The starting design was a 123-residue nanobody set against YdaS, a Cro-superfamily DNA-binding transcriptional regulator from Martelella.

Target sequence: MKARLSSKDMLAESRKICLQTGMEYFCTLAKQTAGGPVALAKAIGNVSPQAVSQWKRVPAGRVLQVERIVSISRHDLRPDIYGHHSSELEAE

Starting nanobody: QVQLVESGGGLVQAGGSLRLSCAASESILRFESMGWFRQAPGPEREFVATIRRSRGRTYYRNSVKGRFTISRDNAKNTVYLQMNNMKPEDTAVYYCAASQGFTWNGIDAFKYWGQGTQVTVSS

Predicted structure:
């Protein structure tokens, strides 16, 4: 039997996976909300559909544009940059 | 084996309202997300609305914001889509879907689907 991993290491890895999964989920949702990678790229401007199709997370420089186009919060798109939603924290 | 069953579809005049229900065979709290998709004649199934397990956060396709509301009743294991001020372009087969929500690997977000219910909006 392998010695158990530290609780701190397991918790840190779990948080990283959840954050990455959330960002990828909302990136996909943004593409679908706009009508696909081509439609989203056209709405953003100066980005190719191929680049948008390859995104696993919304690029930092595009977050505010994407938020405006599809009405998905910057706090959902890139919580690593903008933090979690204030109302979500307060509503607890 | 998870089953999702939609109901409440039908014919409605433009400007009218309709409420769809999606009953799940298991607790809906086991899914990270549940939502509604629709397919008009043609190849593409499009996102309509989703509700997250945590805190019940909701997300809507741009063209339905302000007109459609997704909600859930955990005691009845049911998700609803209230559709108000309906337009002919809302005509489609509406599907309930559920996601475990652990990964979006870019291939498949929702693993569980209902049979669909027809919604027709006459002009």
């Amino acid at each position: 039997m392998k010695a158990r991993l530290s609780s701190k290491d397991m918790l840190a890895e779990s948080r990283k996976i959840c954050l990455q999964t959330g960002m990828e989920y909302f990136c996909t949702l943004a593409k679908q909300t706009a009508g696909g990678p081509v439609a989203l790229a056209k709405a953003i401007g100066n980005v190719s559909p191929q680049a948008v199709s390859q995104w696993k997370r919304v690029p930092a420089g595009r977050v505010l544009q994407v938020e405006r186009i599809v009405s998905i919060s910057r706090h959902d798109l890139r919580p690593d940059i903008y933090g979690h939603h204030s109302s979500e924290l307060e509503a607890e | 084996q998870v089953q999702l069953v939609e109901s409440g579809g039908g014919l409605v005049q433009a400007g009218g309202s309709l409420r769809l229900s999606c009953a799940a065979s298991e607790s809906i709290l086991r899914f990270e997300s549940m939502g509604w998709f629709r397919q008009a004649p043609g190849p593409e199934r499009e996102f309509v609305a989703t509700i997250r397990r945590s805190r019940g956060r909701t997300y809507y396709r741009n063209s339905v914001k302000g007109r459609f509301t997704i909600s859930r009743d955990n005691a009845k294991n049911t998700v609803y889509l209230q559709m108000n001020n309906m337009k002919p372009e809302d005509t489609a087969v509406y599907y309930c879907a559920a996601s475990q929500g652990f990964t979006w690997n870019g291939i498949d977000a929702f693993k569980y689907w209902g049979q669909g219910t027809q919604v027709t909006v006459s002009s």

Numbering runs sequentially along each chain, without an antibody scheme. Every structure and outcome here was computed, and no binding was measured.

The nanobody sat against a target helix, with its Ser33 hydrogen-bonded to the target's Tyr25. Binder Trp104 packed against target Tyr25 and Thr28, binder Arg52 and Tyr59 against Phe26, and binder Phe47 against Leu29, Gln32 and Thr33. Alongside, the binder's Arg57 formed salt bridges with target Asp76 and Glu88, and its Arg55 with Glu92.

## Trial 1

Thr103Tyr, in the binder's CDR3, weakened predicted binding. Threonine had only grazed the target's Thr21, and with tyrosine no reliable pose emerged. The ring may have been too bulky for this spot. The starting design remained the running best.

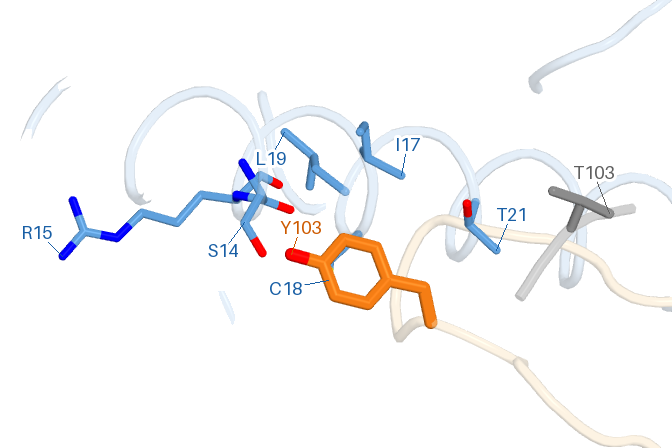
Thr103Tyr laid onto the earlier pose near target Cys18 and Thr21, with the old side chain gray, the new one orange and target residues blue. In every panel, a dashed line is a polar contact in that particular model; a bond that most other predictions lack is treated as absent in the text.

## Trial 2

With Ser54Arg/Phe102Met, predicted binding was stronger, and both mutations entered the running best. Binder position 54, in CDR2, had no lasting target contact before or after. In CDR3, phenylalanine had brushed target Thr21, while the more flexible methionine brushed Tyr25 too. Such light contacts explained little, and neither mutation could be credited alone.

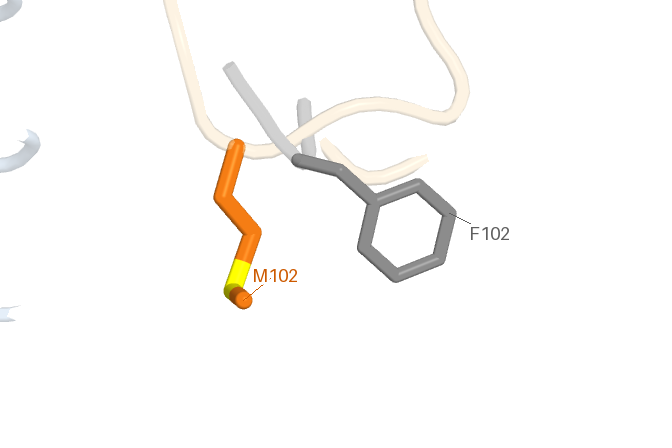
Phe102Met, with the old binder laid onto the new pose and no target residue close enough to draw.

## Trial 3

Arg52Met/Met102Lys left predicted binding about the same, and the running best stood. In CDR2, methionine packed against the target's Tyr25 and Phe26 just as arginine had, suggesting that this contact needed no charge. Lysine at binder position 102 still grazed target Thr21 but no longer Tyr25.

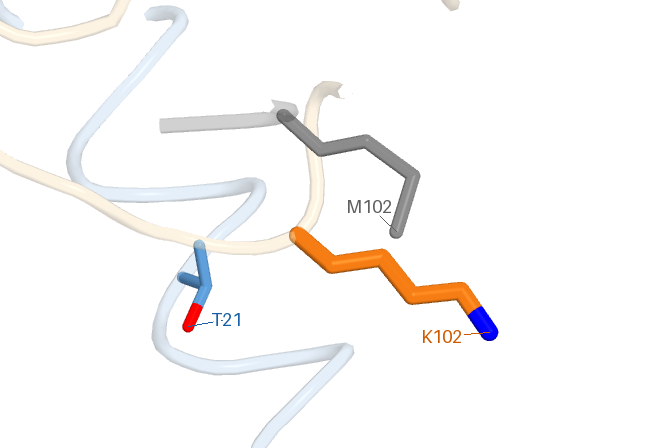
Met102Lys beside target Thr21.

## Trial 4

Tyr59Glu made predicted binding far weaker. This CDR2 tyrosine had rested on the target's Phe26, Leu29 and Ile72, and the variant could not be placed with confidence. A carboxylate would be costly to bury in that hydrophobic patch, and nearby target Asp76 might repel it.

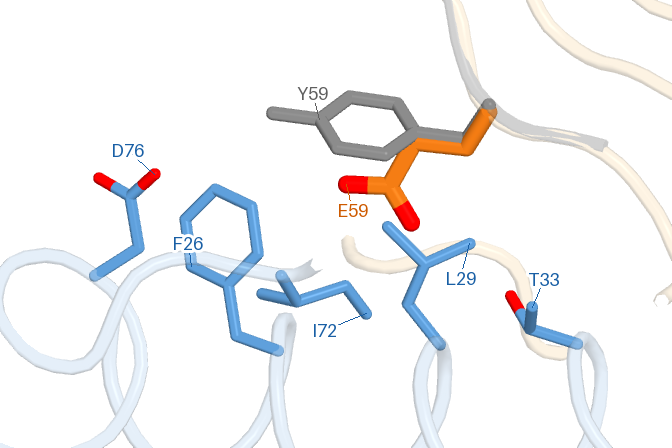
Tyr59Glu laid onto the earlier pose by target Phe26, Leu29, Ile72 and Asp76.

## Trial 5

Predicted binding was much weaker with Trp104Thr. The CDR3 tryptophan had spanned target Tyr25, Thr28, Leu29 and Gln32, with a backbone hydrogen bond to Thr28. Threonine gave no dependable pose, probably because it was too small to cover that stretch of helix.

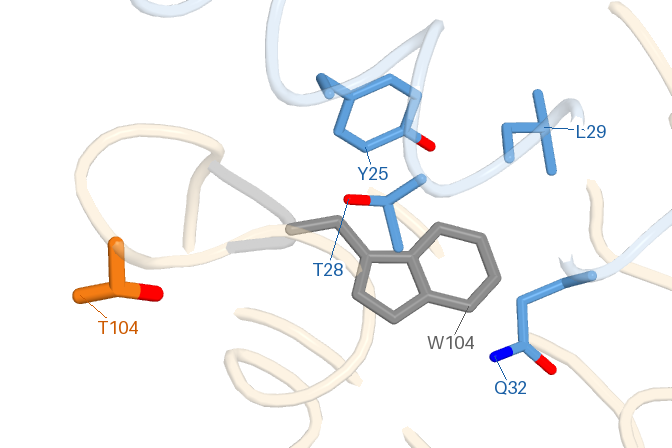
Trp104Thr laid onto the earlier pose by target Tyr25, Thr28, Leu29 and Gln32.

## Trial 6

Trp104Met produced weaker predicted binding. The nanobody shifted, and methionine merely grazed the target's Glu24, keeping none of tryptophan's contacts along the helix. Hydrophobicity alone seemed insufficient without the broad, flat ring, so Trp104 stayed.

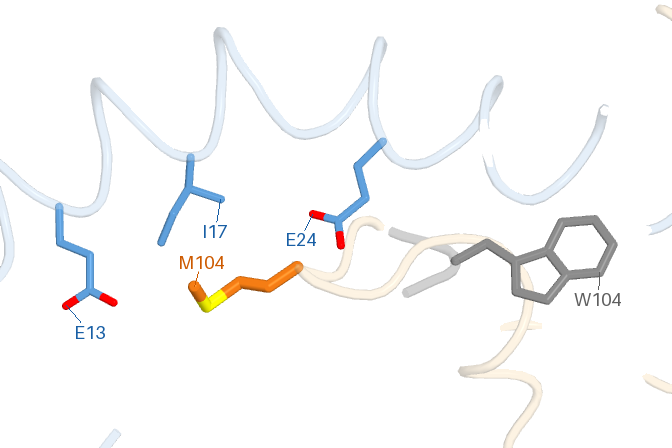
Trp104Met, with the old binder laid onto the new pose, near target Glu13, Ile17 and Glu24.

## Trial 7

Arg57Phe left predicted binding far weaker. In the running best, this CDR2 arginine formed a salt bridge with target Asp76 and lay against His85. Phenylalanine yielded no credible pose, plausibly because a neutral ring could not pair with the acid.

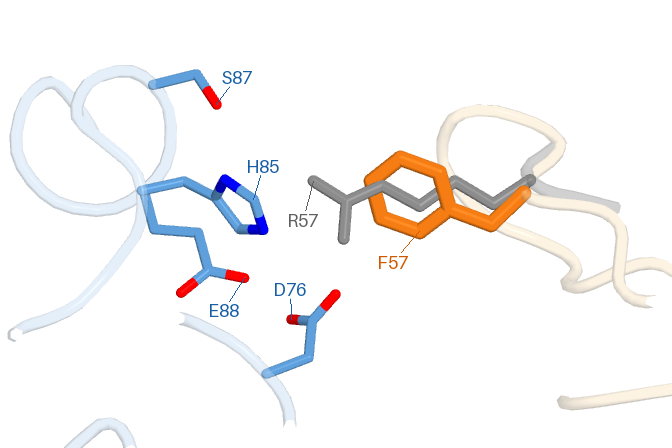
Arg57Phe laid onto the earlier pose by target Asp76, His85 and Glu88.

## Trial 8

For Tyr59Ile, predicted binding came out weaker. Isoleucine packed against the same target residues as tyrosine: Phe26, Leu29 and Ile72. Binder Arg52 even gained a salt bridge to target Asp76, and binder Met102 gained packing on Phe26. The contacts did not explain the loss, though isoleucine may have filled the patch less well than a ring.

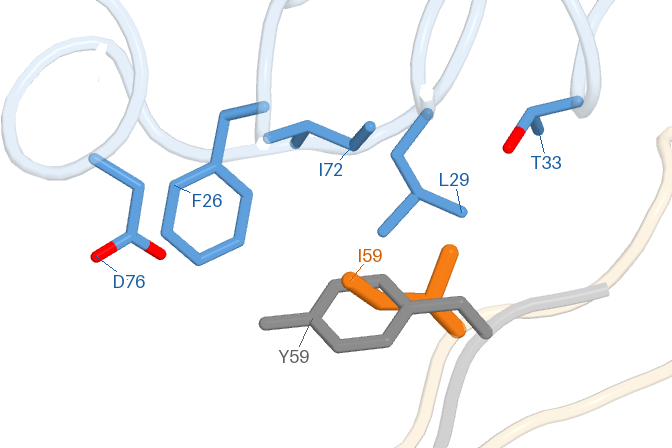
Tyr59Ile among target Phe26, Leu29 and Ile72.

## Trial 9

Thr103Pro sharply weakened predicted binding. Threonine's light touch on target Thr21 gave way to a complex with no trustworthy pose. Proline restricts the backbone and may have distorted CDR3 right beside the binder's Trp104.

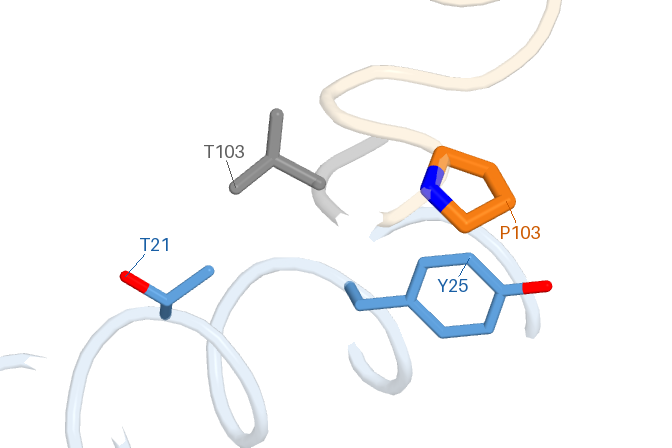
Thr103Pro laid onto the earlier pose near target Thr21 and Tyr25.

## Trial 10

With Tyr59Pro, predicted binding was far weaker. The ring that had covered target Phe26, Leu29 and Ile72 was gone, and the pose became uncertain. Proline has little reach and no backbone NH, so it may also have disturbed the binder's strand.

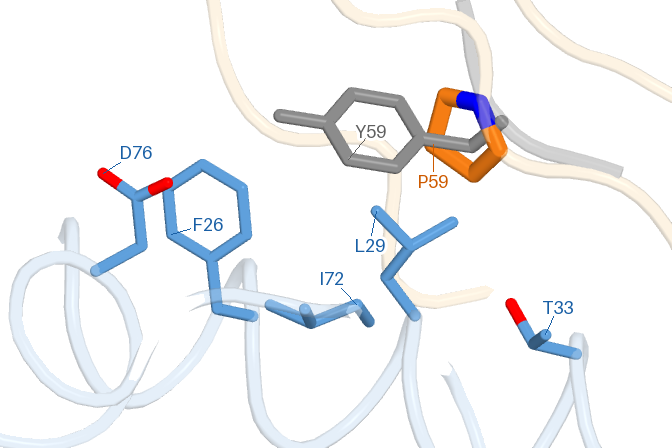
Tyr59Pro laid onto the earlier pose by target Phe26, Leu29 and Ile72.

## Trial 11

Tyr59Thr gave much weaker predicted binding, and the running best again held. No reliable pose was found. Threonine suits a strand but is short and polar, which suggested that tyrosine's coverage of target Phe26, Leu29 and Ile72 mattered in its own right.

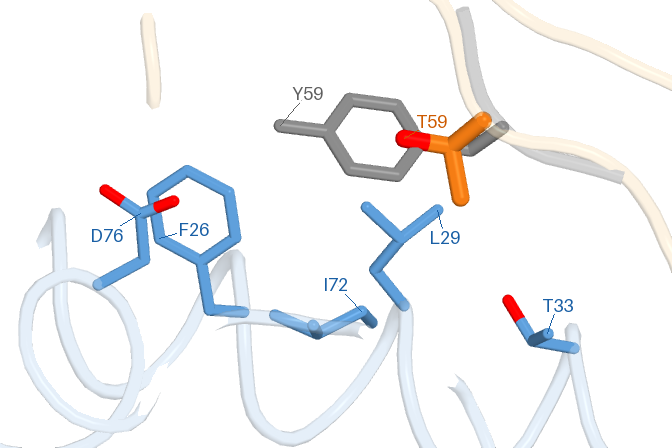
Tyr59Thr with target Phe26, Leu29 and Ile72.

## Trial 12

Tyr59Trp strengthened predicted binding and joined the running best. Tryptophan kept the packing on target Phe26 and Leu29, though it lost Ile72. The gain therefore did not come from reaching more residues. A broader aromatic face probably fitted those two better, consistent with all four non-aromatic replacements faring worse than tyrosine.

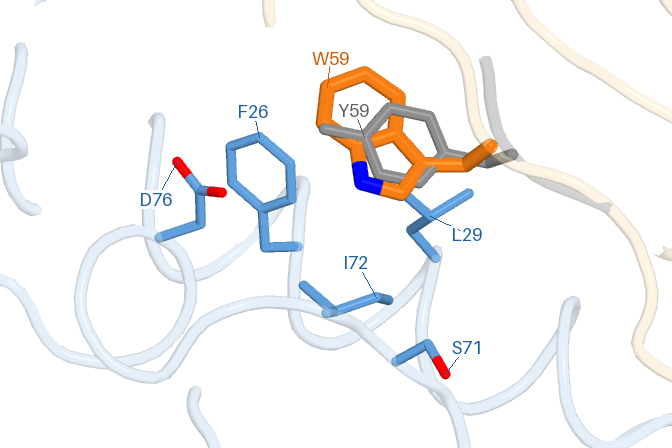
Tyr59Trp among target Phe26, Leu29 and Ile72.

## Trial 13

Glu32Phe, in the binder's CDR1, made predicted binding much weaker. Neither side chain held a target contact. Yet binder Ser33 lost its hydrogen bond to target Tyr25, and binder Trp104 lost both its packing and its backbone hydrogen bond with Thr28. The effect looked indirect, perhaps through altered loop shape.

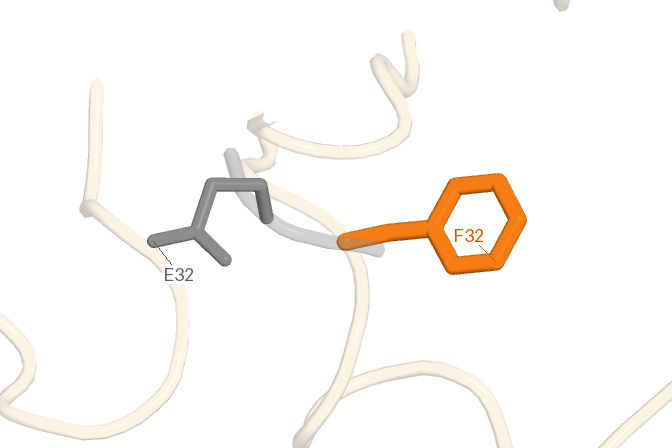
Glu32Phe, with the old binder laid onto the new pose and no target residue within drawing range.

## Trial 14

Predicted binding was far weaker for Arg52Tyr/Arg57Pro, which could not be docked convincingly. The binder's Arg52 had packed on target Tyr25, and its Arg57 had formed salt bridges with Asp76 and Glu88. Losing those bridges was a plausible cause, echoing Arg57Phe, but the two mutations could not be separated.

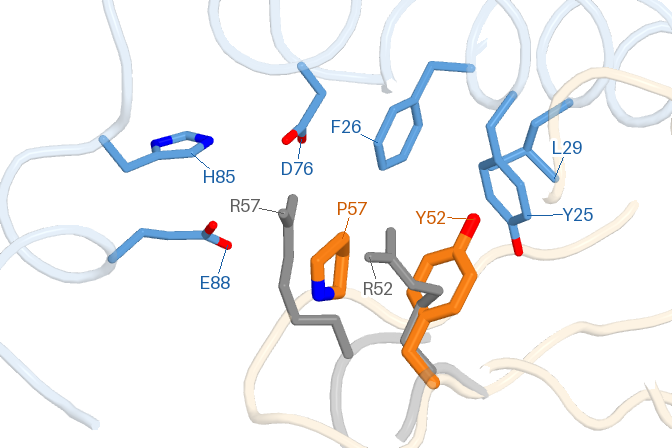
Arg52Tyr/Arg57Pro laid onto the earlier pose by target Tyr25, Phe26, Asp76 and Glu88.

## Trial 15

Ser33Ala/Ser99Lys greatly weakened predicted binding. Lacking a hydroxyl, alanine in CDR1 lost the hydrogen bond to target Tyr25. Lysine in CDR3 grazed that tyrosine, where serine had made no steady contact. Binder Trp59 gained packing on target Ile72, but the missing bond, crowding by lysine, or both apparently outweighed it.

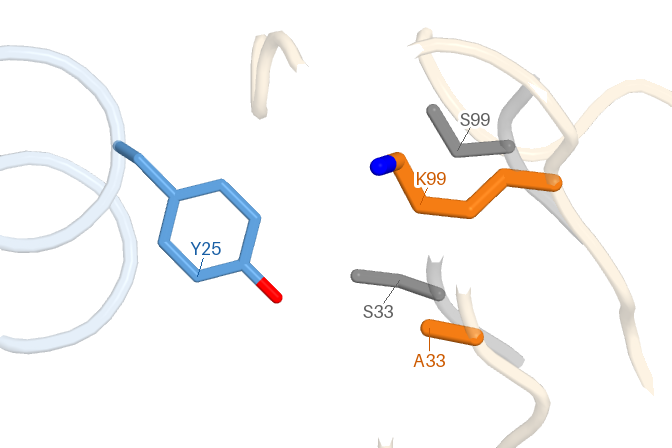
Ser33Ala/Ser99Lys around target Tyr25.

## Trial 16

Arg52Ile gave stronger predicted binding and was carried into the running best. Isoleucine packed against target Tyr25, as arginine had, and the gains appeared around it. Binder Ser33 now packed on Tyr25 too, while binder Thr50 hydrogen-bonded to it and packed on target Leu29. A compact hydrophobic side chain may have let these neighbours settle closer.

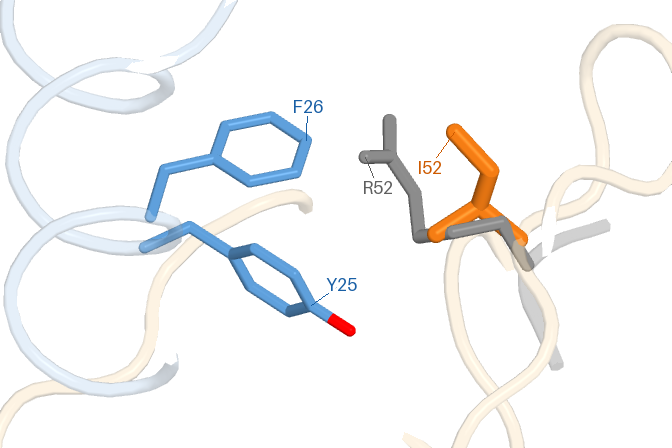
Arg52Ile beside target Tyr25 and Phe26.

## Trial 17

With Glu32Phe/Ser99Lys, predicted binding became far weaker. Binder position 32 still held no target contact, and the lysine again brushed target Tyr25. That tyrosine lost its hydrogen bonds to binder Ser33 and Thr50, along with its packing against Ser33. Glu32Phe had been damaging alone, so lysine's share was unclear.

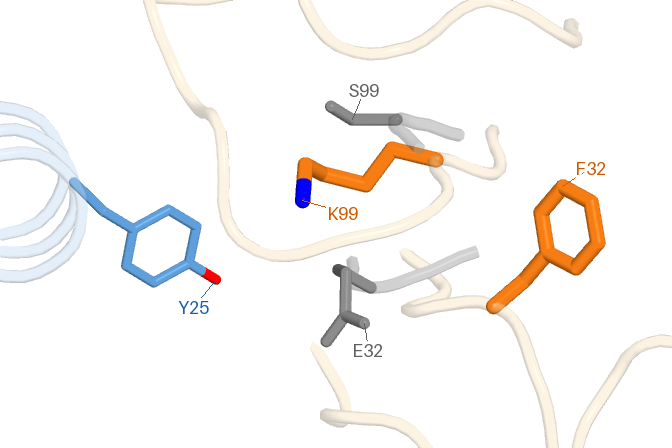
Glu32Phe/Ser99Lys with target Tyr25.

## Trial 18

The binder mutations Leu29Ser/Ser99Lys resulted in much weaker predicted binding. Position 29, in CDR1, had no steady target contact either way, and lysine skimmed target Tyr25. Binder Thr50 lost its packing on the target's own Leu29, and binder Thr103 came away from Thr21. The leucine may have supported CDR1, or lysine may have intruded.

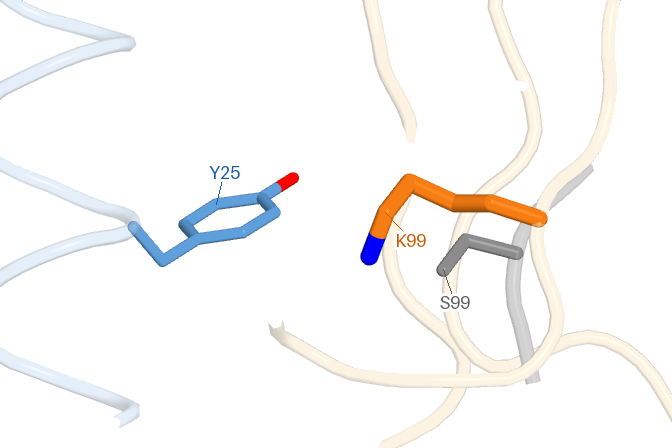
Ser99Lys near target Tyr25.

## Trial 19

Glu32Phe, now alone on the design carrying Ile52, made predicted binding far weaker, and the running best was retained. The glutamate had no lasting target contact, yet replacing it left no secure pose. Direct contacts could not explain this, which again suggested a role in shaping the binder's loops.

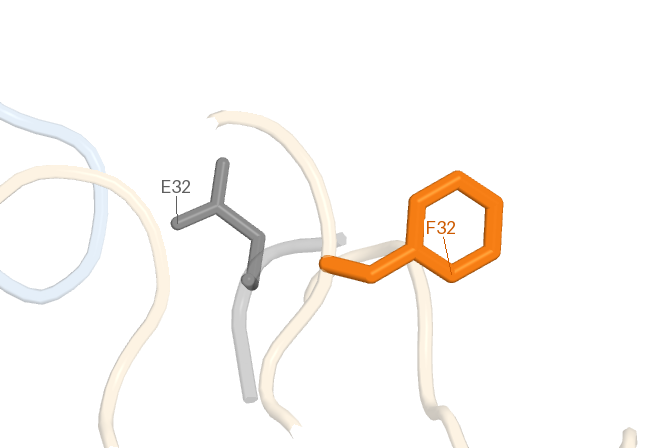
Glu32Phe, with no target residue near enough to show.

## What the predictions favor

The best design overall came from trial 16 and carried Arg52Ile/Ser54Arg/Tyr59Trp/Phe102Met. Its predicted binding was far stronger than the starting design's, and its interface was modelled with confidence.

Final nanobody: QVQLVESGGGLVQAGGSLRLSCAASESILRFESMGWFRQAPGPEREFVATIIRRRGRTWYRNSVKGRFTISRDNAKNTVYLQMNNMKPEDTAVYYCAASQGMTWNGIDAFKYWGQGTQVTVSS

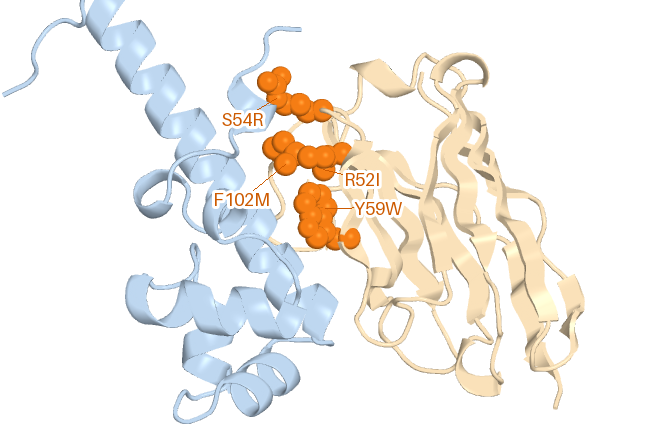
The whole final complex, with the target pale blue, the binder pale orange and side chains that differ from the start as orange spheres.

The predictions favored large aromatics against the target helix: binder Trp104 across Tyr25, Thr28, Leu29 and Gln32, and binder Trp59 on Phe26 and Leu29. Around target Tyr25, the favored arrangement combined compact, hydrophobic Ile52 with small hydrogen-bonding side chains at binder positions 33 and 50. Binder Met102 also packed there, though its benefit was never isolated.

At the target's acidic Asp76 and Glu88, the predictions favored keeping the binder's positively charged Arg57. Binder Arg54 and Arg55 hydrogen-bonded to the target's backbone nearby, while framework residues Phe47, Asn62 and Lys65 added contacts whose importance went untested.

The predictions argued against non-aromatic residues at binder positions 59 and 104, tyrosine or proline at 103, and removing the charge at 57. They also disfavored phenylalanine at 32, despite its lack of direct contact. Lysine at 99 deserved caution, since every variant carrying it had far weaker predicted binding, although it was never tried alone.